A tyrosine sat in the middle of the site we are going to look at, on a helical surface where aromatic rings and methionines were flanked by charged side chains. It belonged to our target, a bacterial nucleotidyltransferase domain-containing protein.

Here is the target's sequence: MTSSEIKERIARYCAGKTEIAACCLFGSHAAGRNRPGSDLDVAFFLDASVPISSYNDFRFTVIAELGRITRLDVHPLIMNNAGELVLDQVFRKGTCLYQRDPEALRAFRSRRLPMIAEFSYYVAMMRSKLKQRYGDQAHG

And here is the starting design, an 83-residue minibinder: HIEDLEEELEELAERIREDIEEIEKEVLEEFEERFEKRKGNEEENERKKRIKEQLKSLFSDLDRVFEKKAKEMIEEILEEEKQ

A model of the two together, with the target as the first chain:
């Protein structure tokens, strides 16, 4: 199954579910560095009406249904309550495959970007200090 | 001989762990200093709390990953020395 076929099947799956407002591919599949059998990292932005108490059921359903459709191990991320690190990866390196409500996704991104940016400042500081202490020895 | 190598590798791993703790202290001190320069209100206090929790979680994850990797590398080195 080609990368294009996988992306098309994901988009069709999302179109059939009203609770999905947007869906983005991230990780190795988004970067084009996936190997045969690579896990599928998929980020879902859910409609505001979906209660957080249903998020686990949503994850299990998607793992089973999309796993059958793509023949891959699916690792779903729910963007609505995701942490800053992984959400930054989705926004910077992800490929959006489906958007039923692009304005809602854009507004969500605008609300989360300030916190992501502030957290990233401290992550960069940590990375710089690690590189200062171990930069020449990191090749191992 | 192999017990001396194992001890030296464990001491190196402990020093690196201490450096990670020192880096965490430095990052958190900078974080606290930057927030002291900002006007406090309930919204800013909640923002500070969330960022601090995420930073502490980040360093906890770093320590856990390093400990696991260090153990794996030490075991690999010691197995190669047997050969």
């Amino acid at each position: 199954m080609t990368s294009s076929e996988i992306k098309e099947r994901i988009a069709r799956y999302c179109a059939g579910k009203t609770e999905i407002a947007a869906c983005c591919l991230f990780g190795s599949h988004a970067a084009g560095r996936n190997r045969p059998g690579s896990d599928l990292d998929v980020a879902f932005f859910l409609d505001a009406s979906v209660p957080i108490s249903s998020y686990n059921d949503f994850r299990f359903t998607v793992i089973a249904e999309l796993g059958r459709i793509t023949r891959l191990d699916v690792h779903p991320l729910i963007m609505n309550n995701a942490g800053e690190l992984v959400l930054d990866q989705v926004f910077r390196k992800g490929t959006c495959l489906y958007q039923r409500d692009p304005e809602a996704l854009r507004a969500f991104r605008s609300r989360r970007l300030p916190m992501i940016a502030e957290f990233s400042y401290y992550v960069a500081m940590m990375r710089s200090k690690l590189k200062q202490r171990y930069g020449d020895q990191a090749h191992g | 001989h192999i017990e001396d190598l194992e001890e030296e590798l464990e001491e190196l791993a402990e020093r690196i762990r201490e450096d990670i703790e020192e880096i965490e202290k430095e990052v958190l001190e900078e974080f606290e200093e930057r927030f002291e320069k900002r006007k406090g209100n309930e919204e800013e206090n909640e923002r500070k709390k969330r960022i601090k929790e995420q930073l502490k979680s980040l360093f906890s994850d770093l320590d856990r990953v390093f400990e696991k990797k260090a153990k794996e590398m030490i075991e690999e080195i010691l197995e190669e020395e047997k050969q």

Every structure and binding outcome you will meet was predicted by computer, and none was measured.

That tyrosine was the target's Tyr122, and both binder helices touched it, the first through Val27, Phe31 and Arg34, the second through Ile51 and Leu55. Each mutant was built on the best design so far, which I'll call the parent, and compared with it.

## Mutant 1: K49E+I51M

The pair K49E+I51M ranked level with the starting design, which remained the parent. Binder position 49 had no lasting contact with the target as either lysine or glutamate. At 51, methionine kept isoleucine's contacts with the target's Glu118 and Tyr122 but traded Met115 for Phe119. Nearby, the target's Glu84 gained hydrogen bonds from binder Gln54 and lost its salt bridge to binder Arg50, so gains and losses may have cancelled.

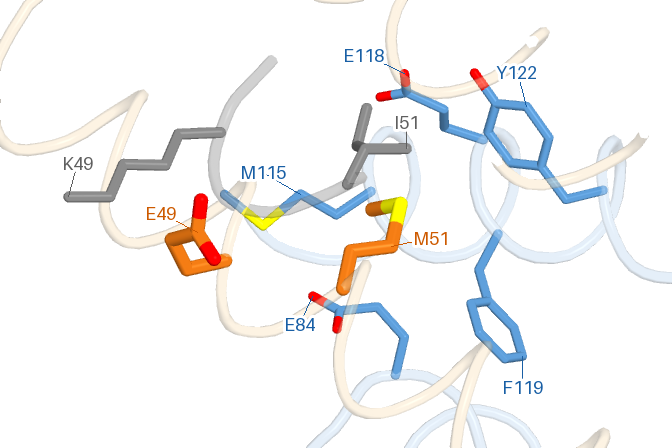
I51M and K49E are shown with old side chains in gray, new ones in orange, and the target's Glu84, Met115, Glu118, Phe119 and Tyr122 in blue. In every panel, a dashed line is a polar contact in that particular model; the text counts only contacts that most of the models share.

## Mutant 2: A70I

A70I was predicted to leave binding much as it was, and was not kept. Neither alanine nor the bulkier isoleucine engaged the target from this spot on the second helix. Binder Arg47 picked up a contact with the target's Pro114, to no evident benefit.

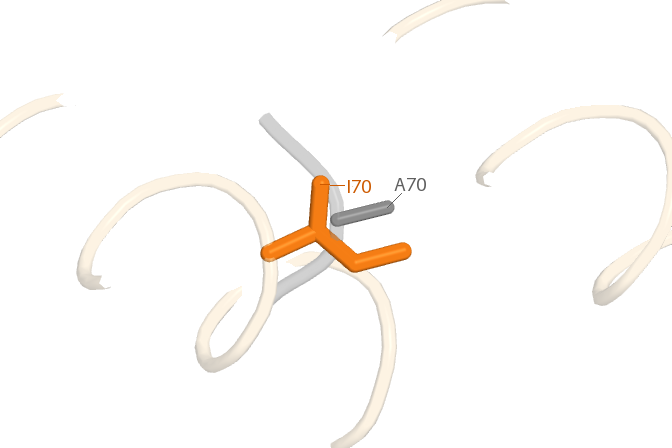
A70I is shown, with no target residue near enough to draw.

## Mutant 3: E22D

With E22D, the prediction hardly moved, and the parent stayed. The binder's glutamate only grazed the target's Arg133, and aspartate, carrying the same charge on a shorter arm, did likewise.

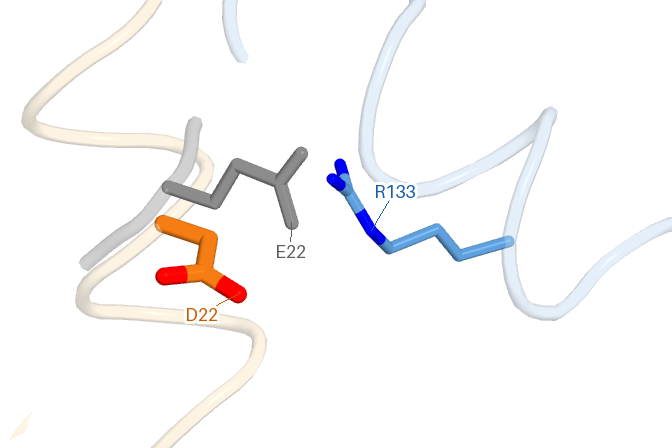
E22D appears beside the target's Arg133.

## Mutant 4: F31L+K68R

F31L+K68R was predicted to improve binding and became the parent. Binder Leu31 lay against the target's Tyr122, as phenylalanine had, while position 68 stayed out of the interface. Elsewhere, hydrogen bonds appeared from binder Glu30 to the target's Tyr121, and from binder Gln54 to the side chain and backbone of the target's Glu84. Perhaps the smaller leucine let the helices settle better around Tyr122, but the changes were never separated, so neither can take the credit.

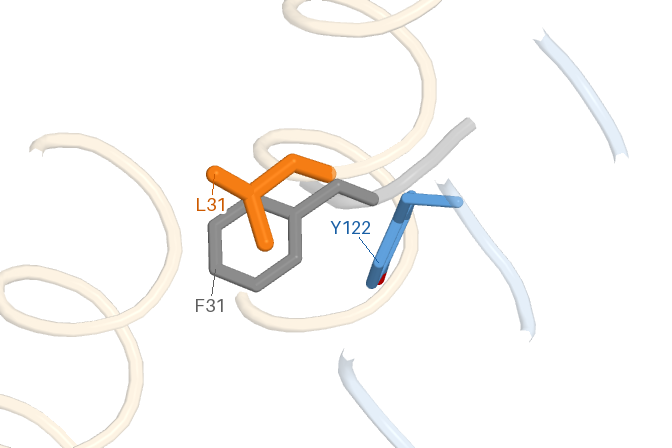
F31L is drawn with the target's Tyr122.

## Mutant 5: I23V+K69N

Next came I23V+K69N, which ranked alongside the parent and was set aside. At binder position 23, valine reached the target's Met126, Lys129, Leu130 and Arg133 just as isoleucine had, despite being one carbon smaller. Position 69 made no stable contact before or after.

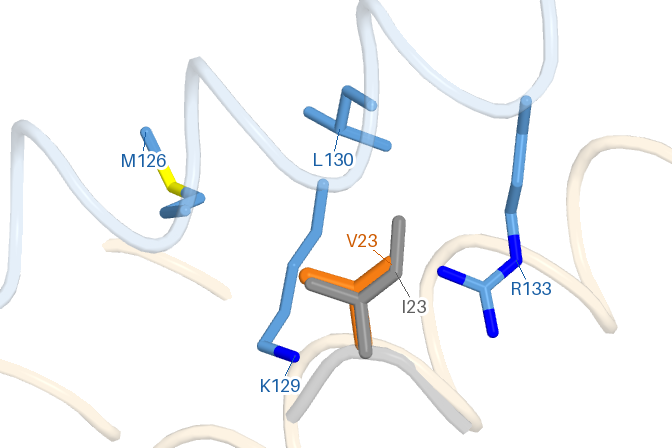
I23V is shown among the target's Met126, Lys129, Leu130 and Arg133.

## Mutant 6: I51M

On its own, I51M was predicted to stabilize the complex, and it was carried forward. Isoleucine had touched the target's Met115, Glu118 and Tyr122; methionine touched Glu84, Met115, Glu118 and Phe119. Binder Gln54 also gained a contact with the target's Gly83 and a hydrogen bond to the backbone of its Leu85. There were losses too, including the hydrogen bond from binder Arg34 to the target's Tyr122.

Methionine is longer and more flexible than isoleucine, which plausibly helped it span this patch. You'll recall that the same change brought no gain in mutant 1. There it came with K49E and on a different parent, and either could explain the difference.

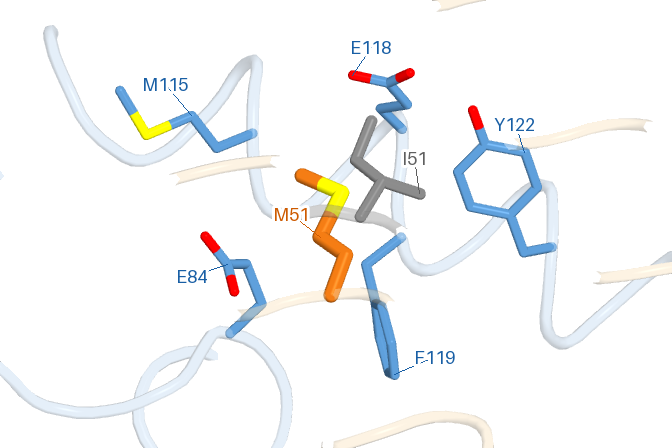
I51M appears with the target's Glu84, Met115, Glu118, Phe119 and Tyr122.

## Mutant 7: R47T

R47T came out ahead in the prediction, giving us a new parent. Threonine rested on the target's Met115, as arginine had, and binder Gln54 added packing against the target's Glu84. A compact, uncharged side chain may suit a methionine neighbor better than a long, charged one, though the contacts changed too little to establish that.

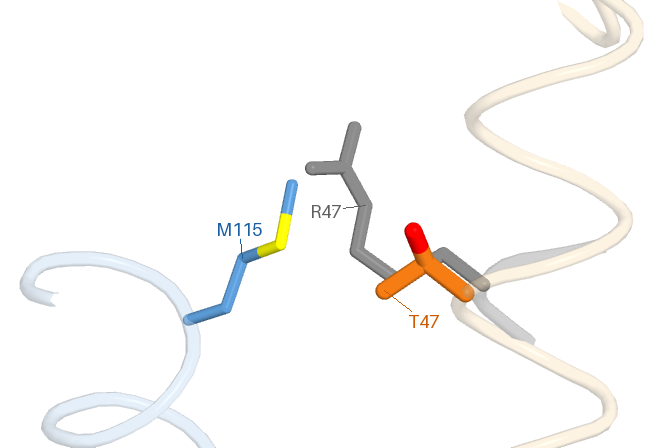
R47T is shown next to the target's Met115.

## Mutant 8: E22P+F59L

E22P+F59L was predicted to impair binding and was dropped. In this parent, binder Glu22 formed a salt bridge with the target's Arg133. Proline lost it, and Arg133 also lost its contacts with binder Ile23 and Glu26. At binder position 59, leucine still met the target's Met126. Proline lacks the backbone hydrogen that a helix uses for bonding, so I would suspect a disturbed first helix, although E22P was not tested alone.

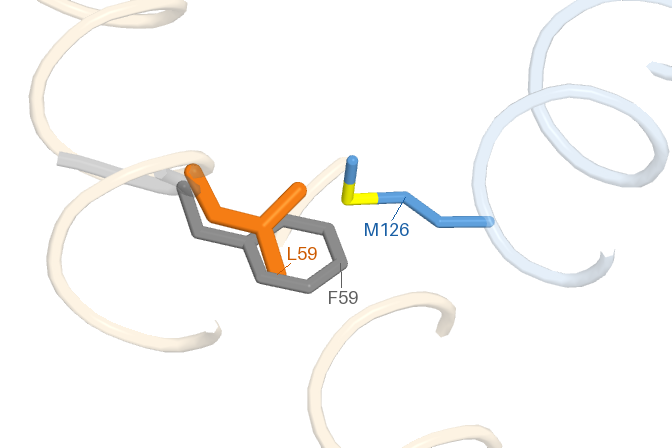
F59L is drawn with the target's Met126.

## Mutant 9: A70I

Tried on the current parent, A70I left the expected affinity about the same and was again passed over. Binder position 70 still had no steady partner on the target, so the extra hydrophobic bulk added nothing to the interface.

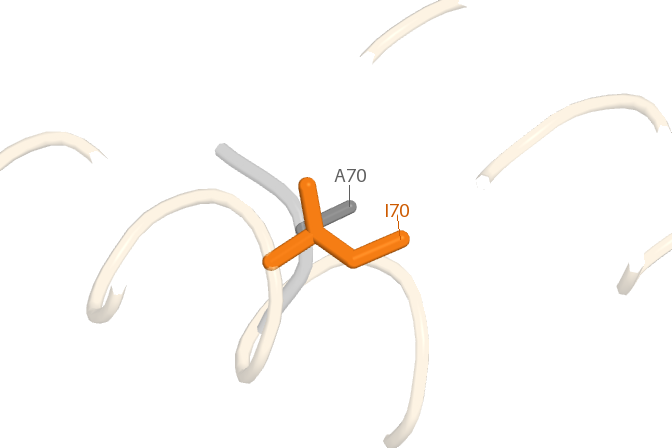
A70I is seen up close, with no target residue in drawing range.

## Mutant 10: M51A

M51A was predicted to destabilize the complex severely, so methionine stayed. It had packed against the target's Glu84, Met115, Glu118, Phe119 and Tyr122, whereas alanine merely brushed Met115 and Phe119. Binder Arg50 also stopped packing against the target's Glu84. A lone methyl group probably left a hollow in the interface, and new contacts from binder Arg34 and Phe35 did not make up for it.

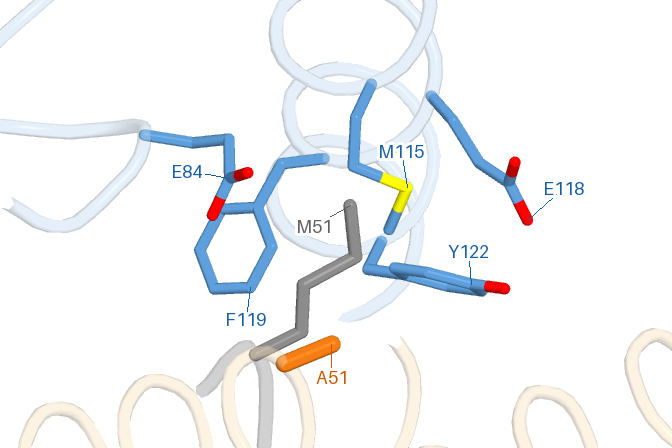
M51A is shown with the target's Glu84, Met115, Glu118, Phe119 and Tyr122.

## Mutant 11: M73N

The prediction for M73N was essentially a tie, and the parent stood. This binder methionine had no lasting hold on the target, nor did the polar asparagine that replaced it. Binder Gln54 lost its packing against the target's Glu84 at no apparent cost.

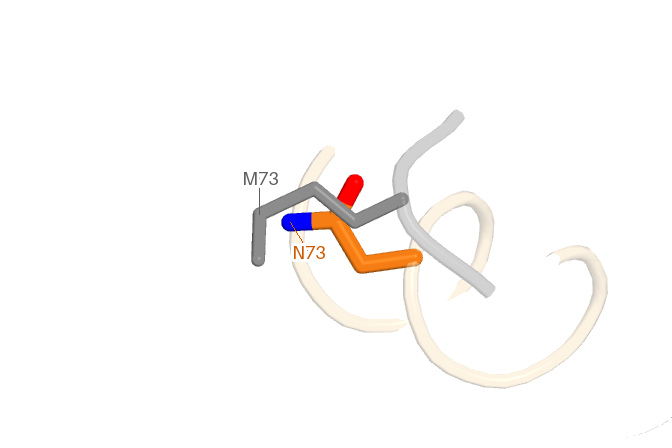
M73N appears without target residues, none being close enough.

## Mutant 12: R15Q

R15Q ranked about even with the parent and was not adopted. Binder Arg15 had only skimmed the target's Tyr134, at the end of the site, so presumably little was lost when glutamine failed to maintain that contact.

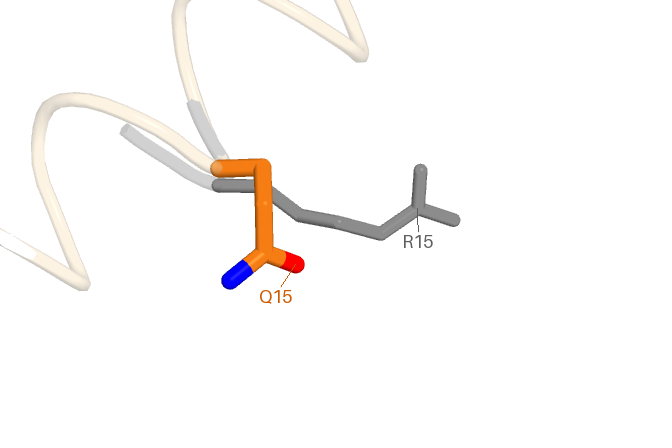
R15Q is shown, with the target too distant to draw.

## Mutant 13: I16L+A70I

Together, I16L+A70I were expected to have little effect on affinity, and neither was kept. Leucine took over isoleucine's packing against the target's Tyr134, suggesting that the ring accepted either hydrophobic shape. Binder position 70 once more stayed clear of the target.

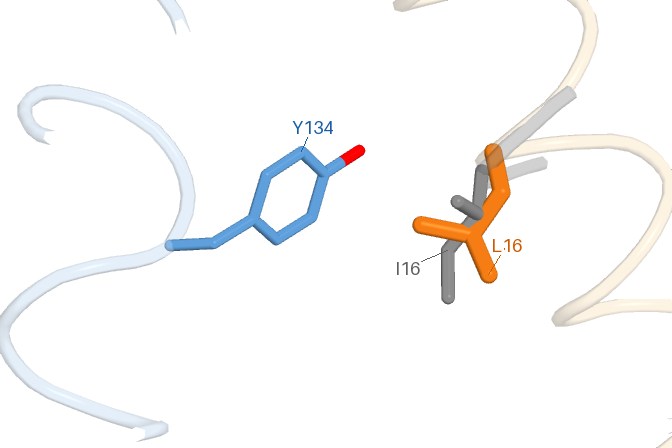
I16L is drawn beside the target's Tyr134.

## Mutant 14: E72R

E72R came out neither ahead nor behind in the prediction, leaving the parent in place. Reversing a charge can matter greatly at an interface, but here neither glutamate nor arginine made a sustained contact with the target.

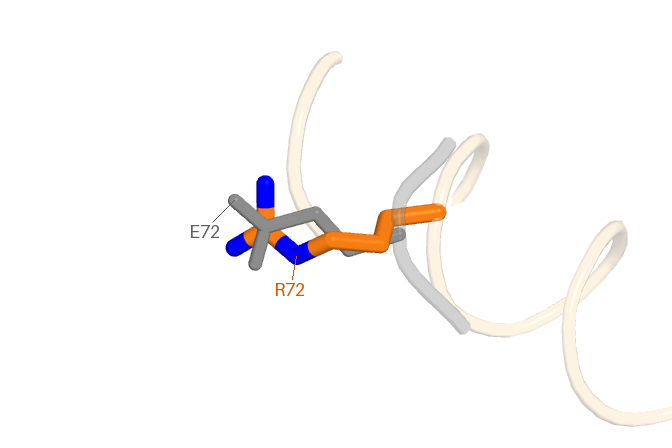
E72R is pictured with no target residue close enough to include.

## Mutant 15: I20V

For I20V, predicted binding was about unchanged, and isoleucine was retained. Binder position 20 lay on the first helix near residues that touched the target, yet neither side chain there did so consistently.

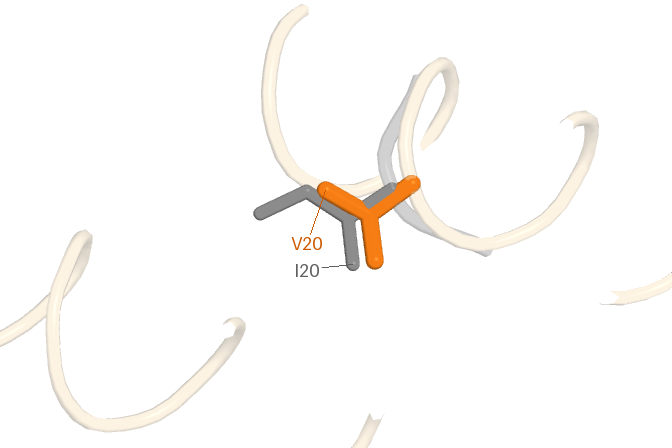
I20V is shown, with no target residue within drawing distance.

## Mutant 16: L5R+E72R

L5R+E72R ranked much like the parent and went no further. Both changes made the binder more positive, but neither position engaged the target before or after. The prediction seemed indifferent to charge added at these spots.

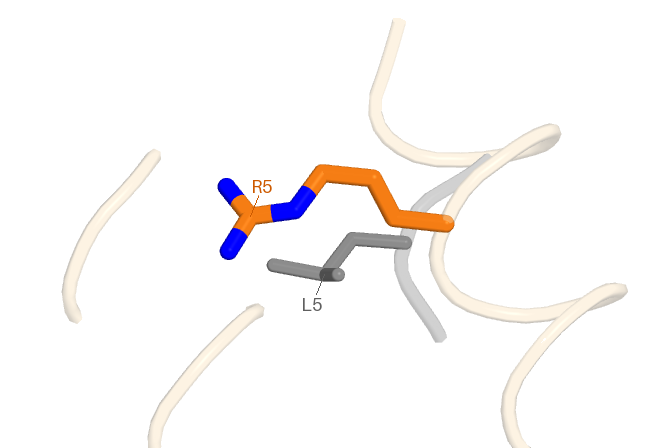
L5R appears with no target residue near enough to show.

## Mutant 17: I23V

Taken alone, I23V made no clear difference to predicted binding, so the parent held. Valine preserved isoleucine's contacts with the target's Lys129, Leu130 and Arg133 and added Met126. As in mutant 5, either branched side chain appeared adequate, and an extra contact did not mean a higher rank.

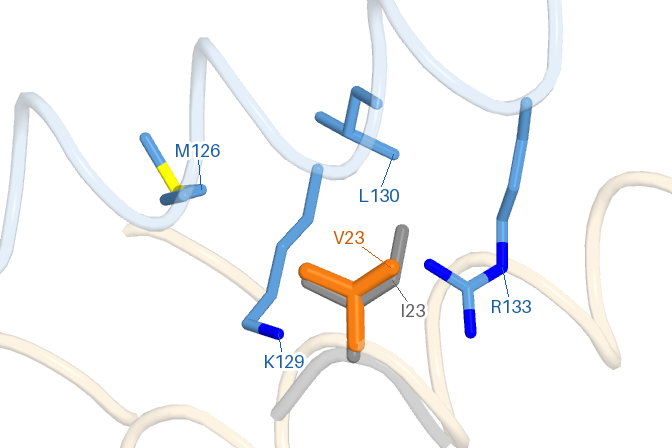
I23V is drawn with the target's Met126, Lys129, Leu130 and Arg133.

## Mutant 18: F59A

F59A finished roughly level in the prediction and was not carried forward. Removing the ring ended its contact with the target's Met126, and binder Glu30 let go of the target's Tyr121. However, binder Ile23 now reached that methionine and binder Val27 reached the target's Lys129, which may have compensated. This tolerance at position 59 also strengthened the case against proline in mutant 8.

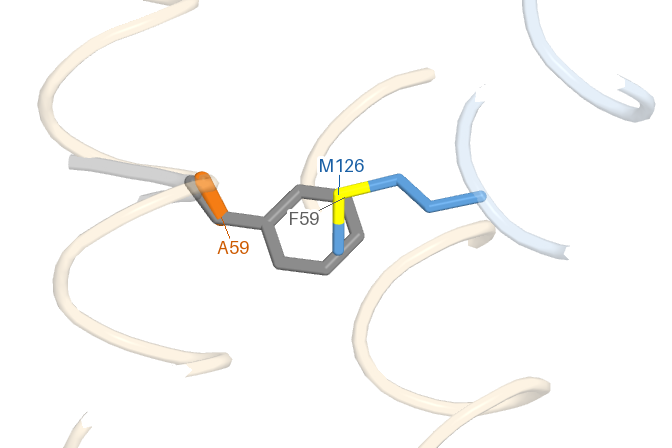
F59A is shown near the target's Met126.

## Mutant 19: V27I+R50V

V27I+R50V was expected to reduce affinity sharply and was discarded. Binder Ile27 kept valine's contacts with the target's Tyr122, Met125 and Met126. Binder Arg50, although close to the like-charged target Arg112, had lain against the target's Gly83 and Glu84 and formed a salt bridge with the latter. Val50 scarcely reached that glutamate, and binder Met51 lost the target's Phe119. Losing the arginine's reach and charge is the likelier cause, but crowding by the larger Ile27 cannot be excluded.

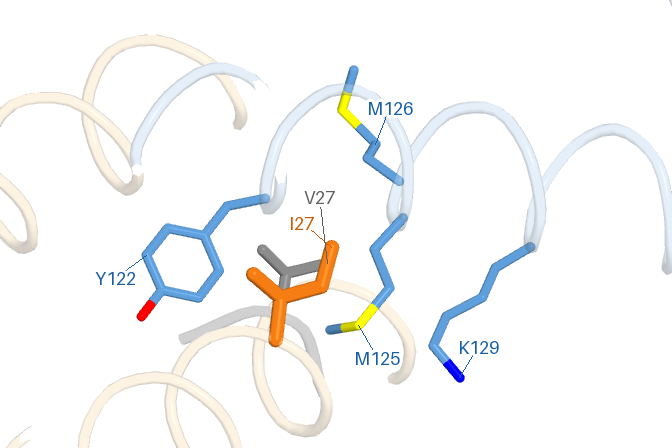
V27I appears with the target's Tyr122, Met125, Met126 and Lys129.

## The best design and its interface

The best design overall was mutant 7, which carried F31L+R47T+I51M+K68R. It ranked far higher than the start, and its interface was predicted with confidence.

Here is its sequence: HIEDLEEELEELAERIREDIEEIEKEVLEELEERFEKRKGNEEENETKKRMKEQLKSLFSDLDRVFERKAKEMIEEILEEEKQ

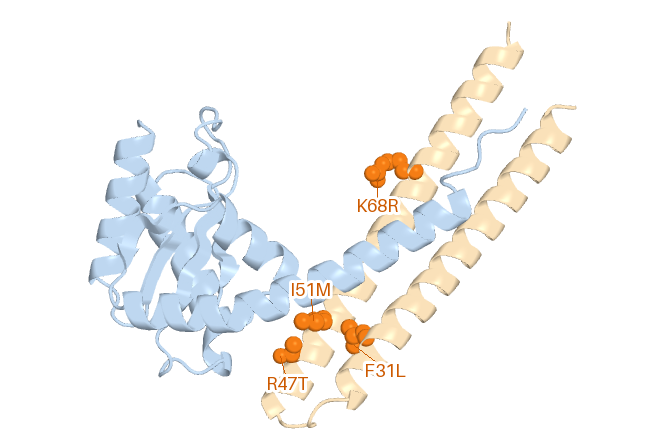
The whole final complex is shown with the target in pale blue, the binder in pale orange, and side chains that differ from the start as orange spheres.

So what did this target want from a binder? Most clearly, the predictions favored a long, flexible hydrophobic side chain at binder position 51, with methionine reaching across the target's Glu84, Met115, Glu118, Phe119 and Tyr122. They preferred threonine to arginine at binder position 47, against the target's Met115. In the favored design, binder Arg50 and Gln54 held the target's Glu84 through a salt bridge and hydrogen bonds, while hydrophobic binder residues Val27, Leu31, Leu55 and Leu58 covered the surface around the target's Phe119 and Tyr122. Binder Glu22 and Glu26 met the target's basic end, at Lys129 and Arg133. Several of these roles rested on modelled contacts alone, since binder positions 26, 54, 55 and 58 were never varied.

The predictions tolerated similar hydrophobic residues at binder positions 16 and 23, and even alanine at 59, while changes confined to positions off the interface brought no gain. They argued strongly against shrinking position 51 to alanine. With less certainty, because the changes came in pairs, they also argued against giving up Arg50 or putting proline at position 22 in the first helix.